The target is a DUF2188 domain-containing protein from Burkholderiaceae: MTTIYFVKTGAHYLCPGEDGDVGITPSIEEAGHFLSYEEAERAAREHADPGYQIITTILEQGPLGKA

Starting antibody Fv, numbered sequentially along each chain: VH: QVQLVQSGAEVKKPGSSVKVSCKASGGSLSNSAISWVRQAPGQGLEWMGWIIPNNGKTNYAQKFQGRVIITADESSNTAYMELNSLKSEDTAVYYCAKGPSINFGGRPYYYLRVLDIWGQGTMVTVSS VL: DIVLTQTPLSLPVSLGDQASISCRSSQSLVNSFGRTNLHWYLQKPGQSPKLLIYKVSRRASGVPDRFSGSGSGTDFTLKISRVEAEDLGVYFCSQVGKGGLHTFGAGTKLELK

This is the structural model for those sequences.
């Protein structure tokens, strides 16, 4: 199980964009995830609207991974 | 965090070339895209091109296509800009600047949309 | 070919004044996500440019809240609510298009009367 983070901005999530940009998507399945809270928070400060949320979830893809 | 330190001022004759260096400290260039921007005396900013040091990929402004060569050496943590066939109108301060990177799923994503850290600038004077 | 036109080119002020700088784009800067990548840099006398505002209205780290950016589409404004001596210098707007290509406005010099 791996803890991952998403940045929610309004009804959207931060995702990889085009041409070196950071995009947004309404679909959490298409959202970019972060492996640490610190990385998600930094991305949110730089790319999300004020009032963003950091969504914490667990990936259930198998045995506990290494660090 | 990351600092960019550029090579010293240069005086060049028309028709020659110049190569300006940009060394990073406090972080690896391989985590960043590096742009070169110039400013003629009393003038505005003019973007020249970028490099992604990790893979050597470049993109140049059309005005400089064929005259500019941007390279990077990861082992020395240094980027370079070479400008050929110099003219007096190439007299300017040349800056290197970097954009941040962002990690999606642990993989670096080079954010090319902003230049958040700038070198101190290198004056290049072209005169006969 | 995107052209950014800044007005005014020179803006004389007294300390404590409000200041307003315009940047107009020859084309809409709204991307396919409905967002706009228009940035502002400040170059103080004898210094390198520094990022001030990004994505129209977002202050870079350490930038005081007396700086605000606004606008949409082709028309953008940087405002300083109360000018301080450390705010003097040249303000550049910029946009970044396809391929990571940067374009800068010609700059607006904020200077004392």
């Amino acid at each position: 199980m791996t803890t991952i983070y998403f940045v929610k901005t309004g009804a959207h999530y931060l995702c990889p964009g085009e041409d070196g940009d950071v995009g947004i998507t309404p679909s959490i399945e298409e959202a970019g995830h972060f492996l640490s809270y610190e990385e998600a928070e930094r991305a949110a400060r730089e790319h999300a609207d004020p009032g963003y949320q950091i969504i914490t979830t667990i990936l259930e893809q198998g045995p506990l991974g290494k660090a | 965090q990351v600092q960019l330190v550029q090579s010293g001022a240069e005086v060049k004759k028309p028709g020659s070339s110049v190569k300006v260096s940009c060394k990073a400290s406090g972080g690896s260039l391989s985590n960043s895209a590096i742009s070169w921007v110039r400013q003629a005396p009393g003038q505005g900013l003019e973007w020249m091109g970028w490099i992604i040091p990790n893979n050597g990929k470049t993109n140049y402004a059309q005005k400089f296509q064929g005259r500019v060569i941007i390279t990077a050496d990861e082992s020395s943590n240094t980027a370079y800009m070479e400008l050929n066939s110099l003219k007096s109108e190439d007299t300017a301060v040349y800056y290197c600047a970097k954009g941040p990177s962002i990690n999606f799923g642990g993989r670096p994503y080079y954010y090319l949309r902003v230049l958040d850290i700038w070198g101190q600038g290198t004056m290049v004077t072209v005169s006969s | 070919d995107i052209v950014l036109t800044q007005t005014p080119l020179s803006l004389p002020v007294s300390l404590g004044d409000q200041a307003s700088i315009s940047c107009r784009s020859s084309q809409s800067l709204v991307n396919s996500f409905g967002r706009t990548n228009l940035h502002w840099y400040l170059q103080k006398p004898g210094q390198s440019p520094k990022l001030l505002i990004y994505k129209v209205s977002r202050r870079a780290s350490g930038v005081p809240d007396r700086f605000s950016g606004s606008g949409s589409g082709t028309d953008f404004t940087l405002k300083i609510s109360r000018v301080e001596a450390e705010d003097l210098g040249v303000y550049f707007c910029s946009q970044v298009g396809k391929g990571g290509l940067h374009t800068f406005g010609a700059g607006t010099k904020l200077e004392l009367k």

All structures and binding effects here were computed, not measured.

## Candidate 1: CDR-H3 and CDR-L1

Predicted binding by the heavy-chain G105->Y + light-chain R35->N variant surpassed that of its parent, the starting design. Y105 kept glycine's backbone hydrogen bond with target H33, rested against P16, G32 and H33, and bonded to the A31 backbone. N35 traded arginine's bond to the target H47 backbone for bonds to D21 and the V22 backbone. Either mutation could have helped, and both were carried forward.

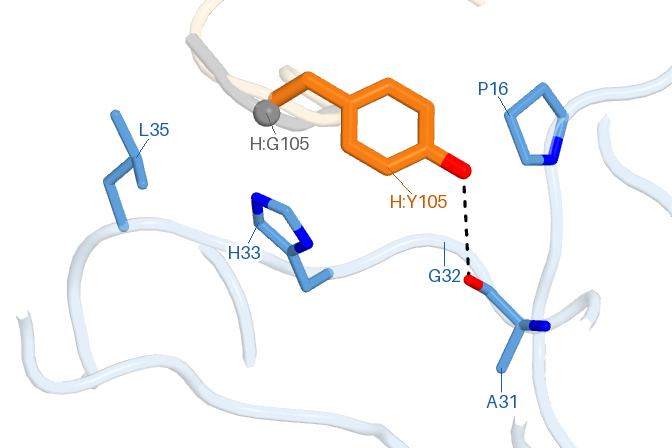
Heavy-chain G105->Y, with the old side chain gray, the new one orange, and target P16, A31, G32, H33 and L35 blue. Here and below, any dashes link polar atoms that lie close in one sampled model; the text goes by what most predictions agree on, which may be fewer bonds.

## Candidate 2: Proline in CDR-L3

The binder bearing light-chain G100->P was predicted to stick worse than the parent. Glycine had grazed target D19, whereas proline made no lasting contact. Its rigid backbone may have disfavored the loop's bound shape, and the mutation was dropped.

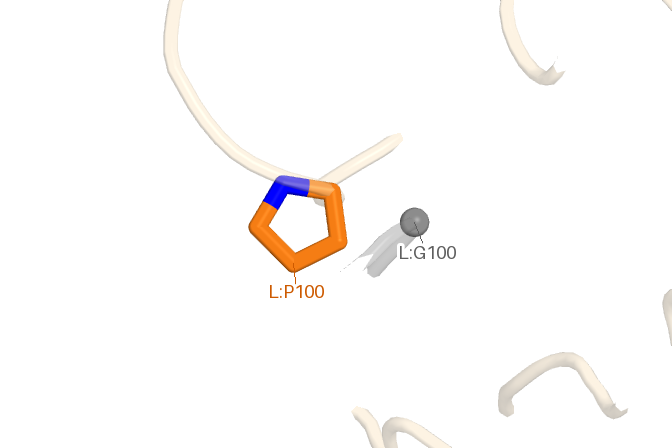
Light-chain G100->P, with no target residue near enough to draw.

## Candidate 3: Two asparagines

Heavy-chain N103->T + light-chain N37->H was expected to raise affinity greatly. T103 in CDR-H3 met target E39 much as asparagine had. H37 in CDR-L1 kept the hydrogen bond to target D21 and added packing against it. Heavy-chain R113 also gained contacts with target E18 and D19, as did light-chain F33 with target D21. This suggested a closer fit around that acidic stretch, and both mutations joined the parent.

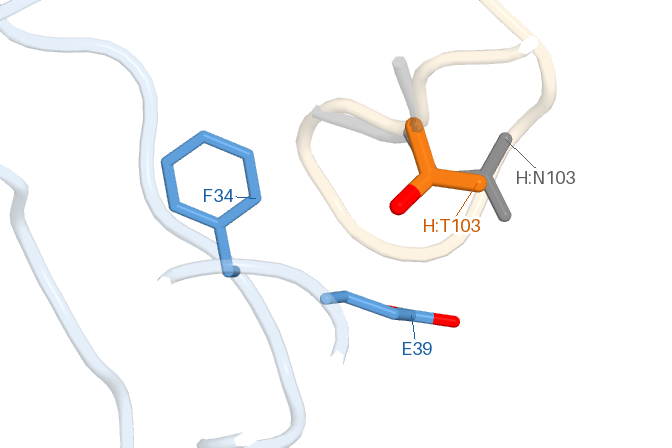
Heavy-chain N103->T beside target F34 and E39.

## Candidate 4: A hydroxyl in CDR-L1

Light-chain F33->Y was worth a look, because it improved modelled binding over the parent. The ring still lay against target G17, D21 and G23, while packing against E18 gave way to a hydrogen bond with its backbone. Tyrosine probably suited this spot by covering the glycines while offering a polar group. The mutation was kept.

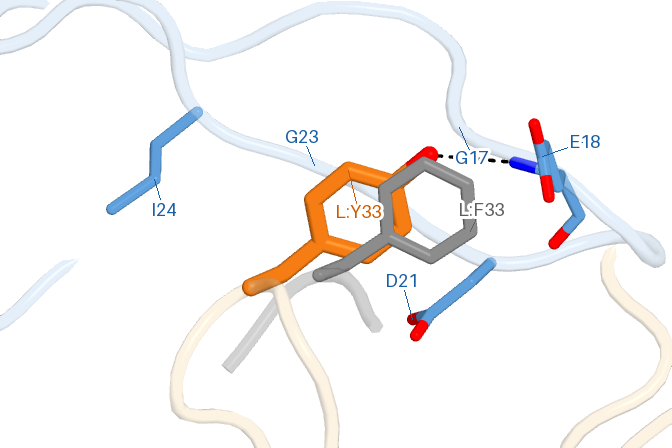
Light-chain F33->Y with target G17, E18, D21, G23 and I24.

## Candidate 5: Polar residues in CDR-H3

Heavy-chain F104->N + Y111->T left the computed hold far looser than the parent's. F104 had nestled among target C15, P16, G32 and F34, and Y111 against target D21, V22 and H47. The variant could not be placed reliably and was discarded. Small polar side chains presumably could not replace the rings, though neither mutation was isolated.

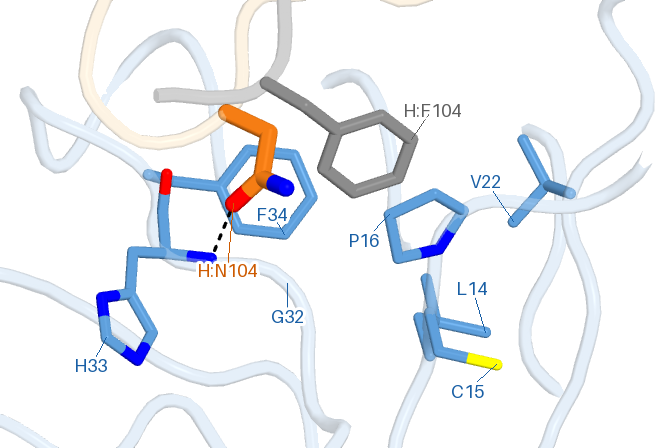
Heavy-chain F104->N with target L14, C15, P16, V22, G32, H33 and F34.

## Candidate 6: Revisiting light-chain 37

Predicted binding by the light-chain H37->N variant trailed the parent's by a wide margin. Asparagine still hydrogen-bonded to target D21, but both it and light-chain Y33 lacked the parent's packing there. This reversion suggested that histidine's ring mattered beyond its hydrogen bond and accounted for much of candidate 3's gain. H37 stayed.

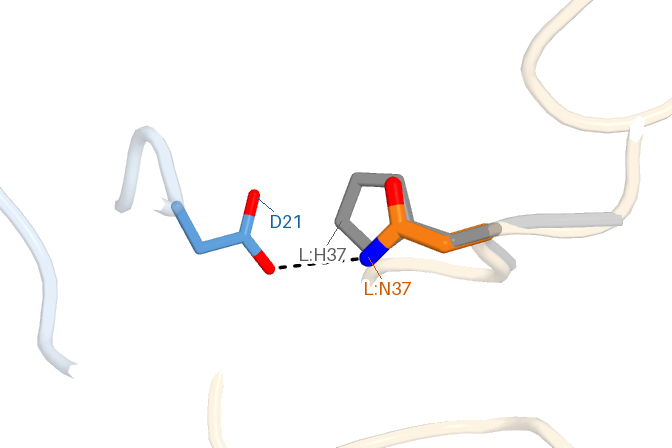
Light-chain H37->N next to target D21.

## Candidate 7: Tryptophan and proline

The binder bearing heavy-chain Y105->W + light-chain G99->P was predicted to stick far worse than the parent. W105 held on to target H33 but lost P16, A31 and G32. P99 in CDR-L3 lost glycine's backbone hydrogen bond to target D19, plausibly because proline has no amide hydrogen. A new salt bridge from light-chain K98 to target D19 apparently did not compensate, and neither mutation was kept.

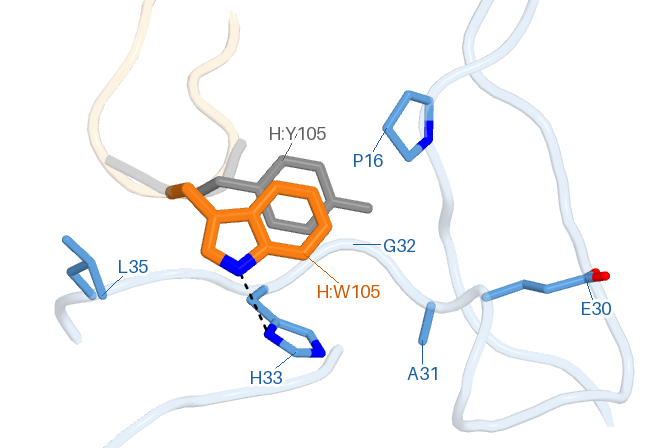
Heavy-chain Y105->W with target P16, E30, A31, G32, H33 and L35.

## Candidate 8: Aspartate and proline

Heavy-chain S101->D + F104->P was expected to lower affinity sharply, and the parent stood. S101 had only brushed target R42, so removing the well-surrounded F104 ring seemed the likelier cause. No dependable model of the complex emerged to check this.

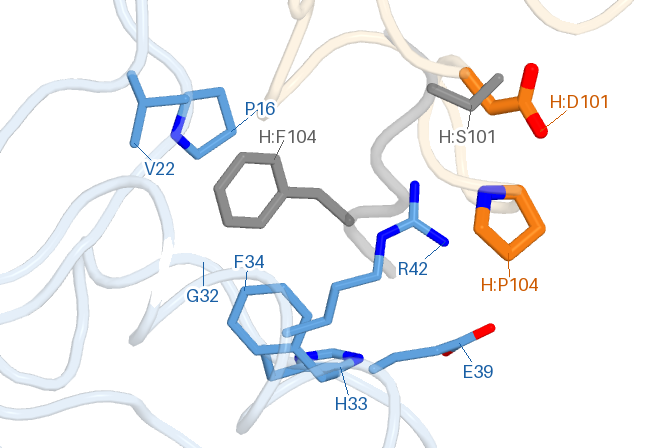
Heavy-chain S101->D + F104->P laid onto the parent's pose, with target P16, V22, G32, H33, F34, E39 and R42.

## Candidate 9: Leucine at heavy-chain 104

Heavy-chain F104->L deserved attention, because it severely impaired predicted binding on its own. The variant had no trustworthy bound arrangement and was dropped. Since leucine is also hydrophobic, the site formed by target C15, P16, G32 and F34 probably favored phenylalanine's larger, flat ring.

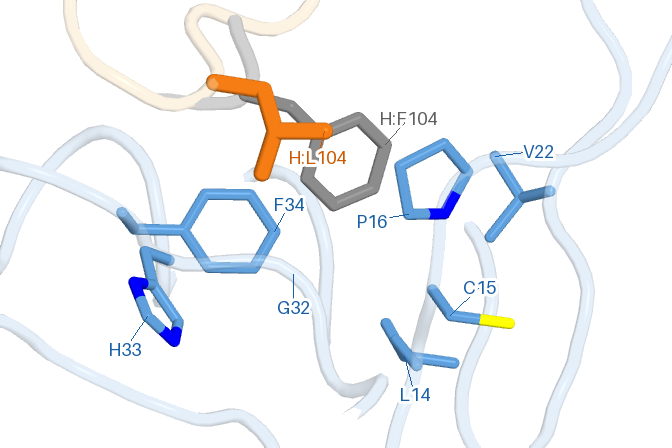
Heavy-chain F104->L among target L14, C15, P16, V22, G32, H33 and F34.

## Candidate 10: Neighbors in CDR-H3

Heavy-chain F104->T + Y105->R left the modelled grip much weaker than the parent's and was rejected. Both rings had leaned on target P16 and G32, and their replacements could not be positioned with confidence. Given candidate 9, losing F104 may have sufficed, so arginine's effect remained unknown.

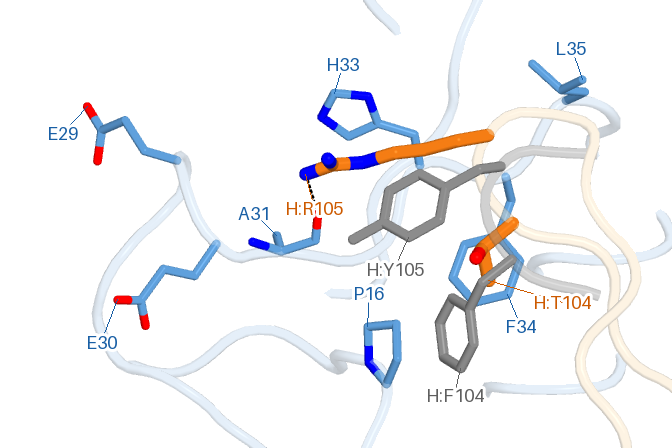
Heavy-chain F104->T + Y105->R with target P16, E29, E30, A31, H33, F34 and L35.

## Candidate 11: Tyrosine and methionine

Computed binding by the heavy-chain F104->Y + R113->M variant fell far below the parent's. Y104 retained phenylalanine's contacts. M113, also in CDR-H3, lay along target D19, G20 and D21 but lacked arginine's salt bridge to D21 and bonds to the E18 and D19 backbones. Lost polar contacts or a poorly accommodated hydroxyl could have been responsible. Both mutations were dropped.

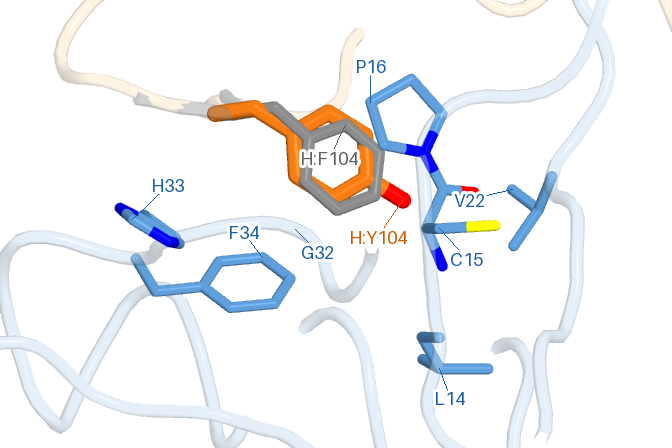
Heavy-chain F104->Y with target L14, C15, P16, V22, G32, H33 and F34.

## Candidate 12: Branched side chains

The binder bearing heavy-chain G106->V + L112->I was predicted to adhere far less well than the parent. V106 lost glycine's faint touch on target L35, while I112 kept the backbone bond with target G20. Heavy-chain T103 lost its bond to target E39, and heavy-chain Y105 let go of target P16 and A31. The beta-branched residues may have shifted CDR-H3, and neither was retained.

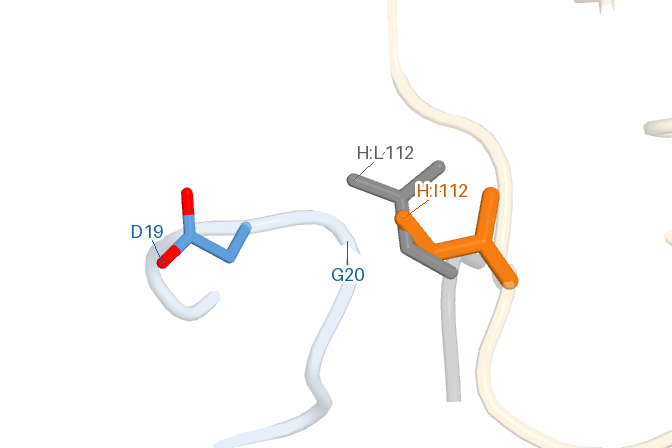
Heavy-chain L112->I beside target D19 and G20.

## Candidate 13: Aspartate and phenylalanine

Heavy-chain S101->D + Y109->F was expected to raise affinity, and the pair joined the parent. D101, like serine, only skimmed target R42. F109 in CDR-H3 stayed against target P16, G20 and D21 but gave up hydrogen bonds to the G17 and D21 backbones. Heavy-chain R113 also lost its salt bridge to target D21. The contacts did not explain the improvement.

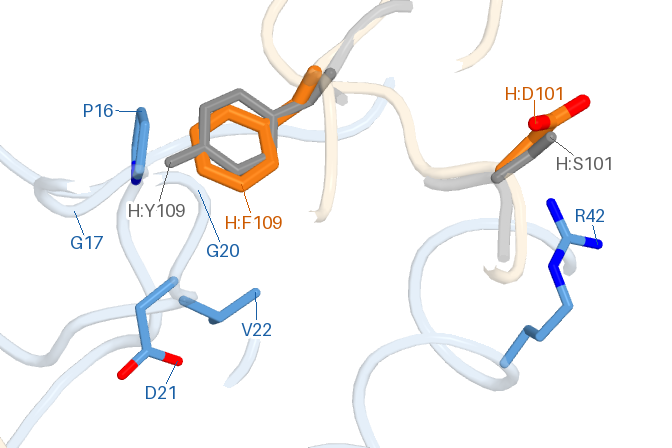
Heavy-chain S101->D + Y109->F with target P16, G17, G20, D21, V22 and R42.

## Candidate 14: Two reversions

Heavy-chain Y105->G + light-chain Y33->F was worth a look, because it impaired predicted binding relative to the parent. G105 kept only the backbone bond with target H33, and light-chain F33 lacked the bond to the target E18 backbone. This agreed with candidate 4 but did not isolate the contribution of Y105. Both tyrosines stayed.

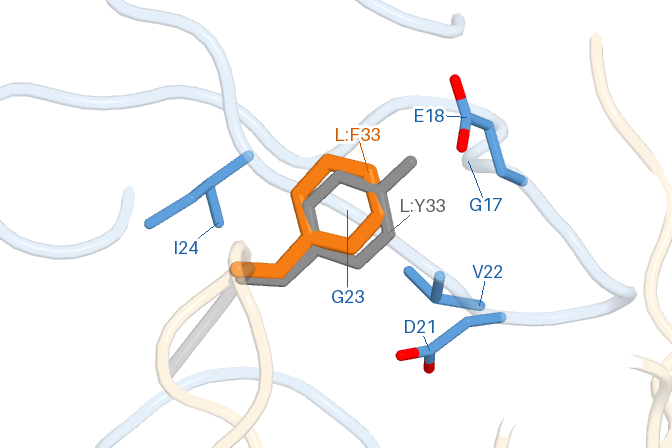
Light-chain Y33->F with target G17, E18, D21, V22, G23 and I24.

## Candidate 15: Tyrosine at heavy-chain 103

Heavy-chain T103->Y left the computed hold about as it was in the parent. Threonine's hydrogen bond to target E39 gave way to glancing contacts with target H33, F34 and E39, suggesting that the bond was dispensable. The parent kept T103.

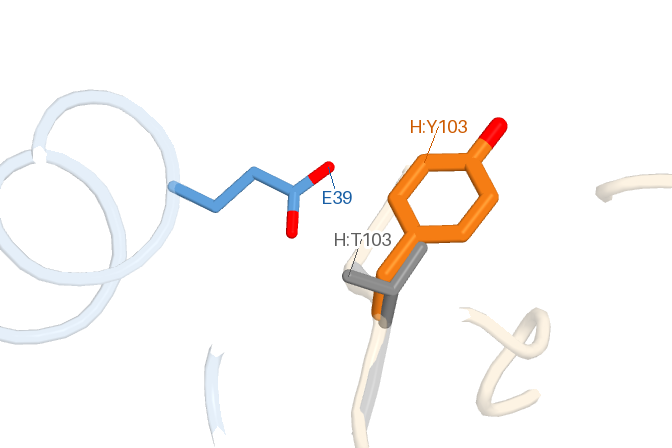
Heavy-chain T103->Y near target E39.

## Candidate 16: Isoleucine at light-chain 35

Predicted binding by the light-chain N35->I variant resembled that of the parent, which was retained. Asparagine had hydrogen-bonded to target D21 and the V22 backbone, whereas isoleucine merely brushed them. Either those bonds added little, or new packing by heavy-chain I102 and Y111 offset their loss.

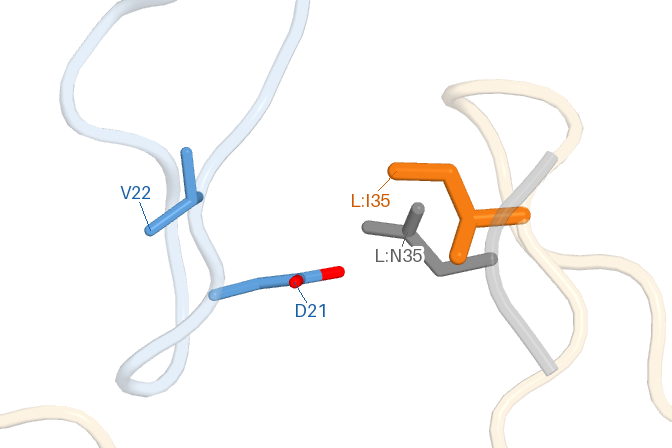
Light-chain N35->I beside target D21 and V22.

## Candidate 17: Histidine and tyrosine

The binder bearing heavy-chain R113->H + light-chain N35->Y was predicted to stick about as well as the parent. H113 reproduced arginine's bond to the target D19 backbone and its contact with D21. Y35 lay against target D21 and V22, losing the bond to D21 but keeping that to the V22 backbone. These similar contacts may explain the tie, and neither mutation was adopted.

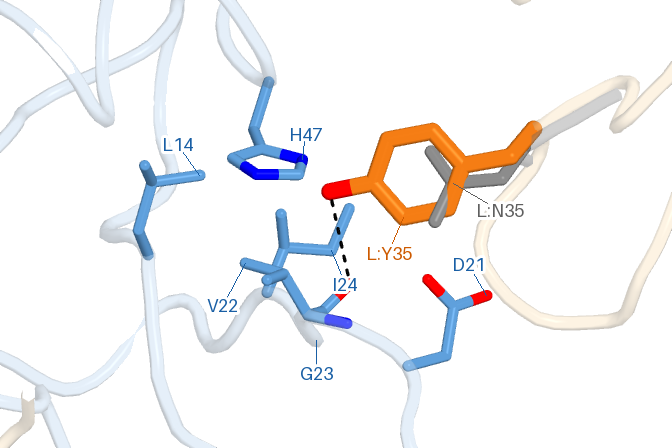
Light-chain N35->Y with target L14, D21, V22, G23, I24 and H47.

## What the predictions favored

Candidate 13 was the best overall, with predicted binding far better than the starting design's. It carried heavy-chain S101->D + N103->T + G105->Y + Y109->F and light-chain F33->Y + R35->N + N37->H.

Final sequence: VH: QVQLVQSGAEVKKPGSSVKVSCKASGGSLSNSAISWVRQAPGQGLEWMGWIIPNNGKTNYAQKFQGRVIITADESSNTAYMELNSLKSEDTAVYYCAKGPDITFYGRPFYYLRVLDIWGQGTMVTVSS VL: DIVLTQTPLSLPVSLGDQASISCRSSQSLVNSYGNTHLHWYLQKPGQSPKLLIYKVSRRASGVPDRFSGSGSGTDFTLKISRVEAEDLGVYFCSQVGKGGLHTFGAGTKLELK

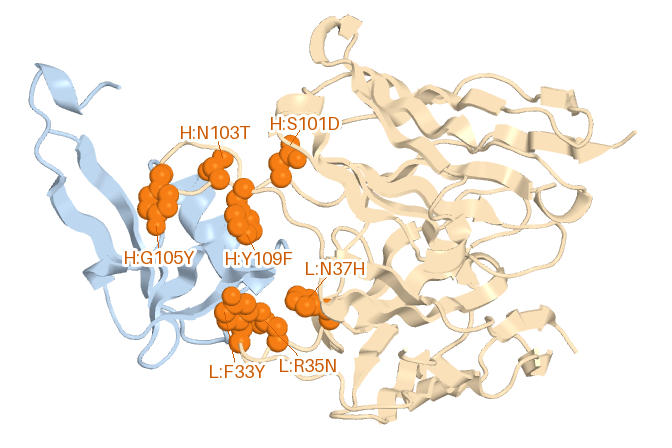
The whole final complex, with the target pale blue, the binder pale orange and side chains that differ from the start as orange spheres.

The predictions most clearly favored phenylalanine at heavy-chain 104, among target C15, P16, G32 and F34, and histidine at light-chain 37, both bonding to and pressing against target D21. They also preferred tyrosine at light-chain 33, within reach of the target E18 backbone. Heavy-chain Y105 and F109, both against target P16, belonged to favorable pairs but were never tested alone.

Heavy-chain 103 and light-chain 35 tolerated quite different side chains, and heavy-chain 113 appeared to accept either arginine or histidine beside the target's acidic D19 and D21. The predictions argued against removing the ring at heavy-chain 104 or putting proline at light-chain 100. Paired mutations also suggested caution with tryptophan at heavy-chain 105, methionine at heavy-chain 113, and stiffer replacements for the glycines at light-chain 99 and heavy-chain 106.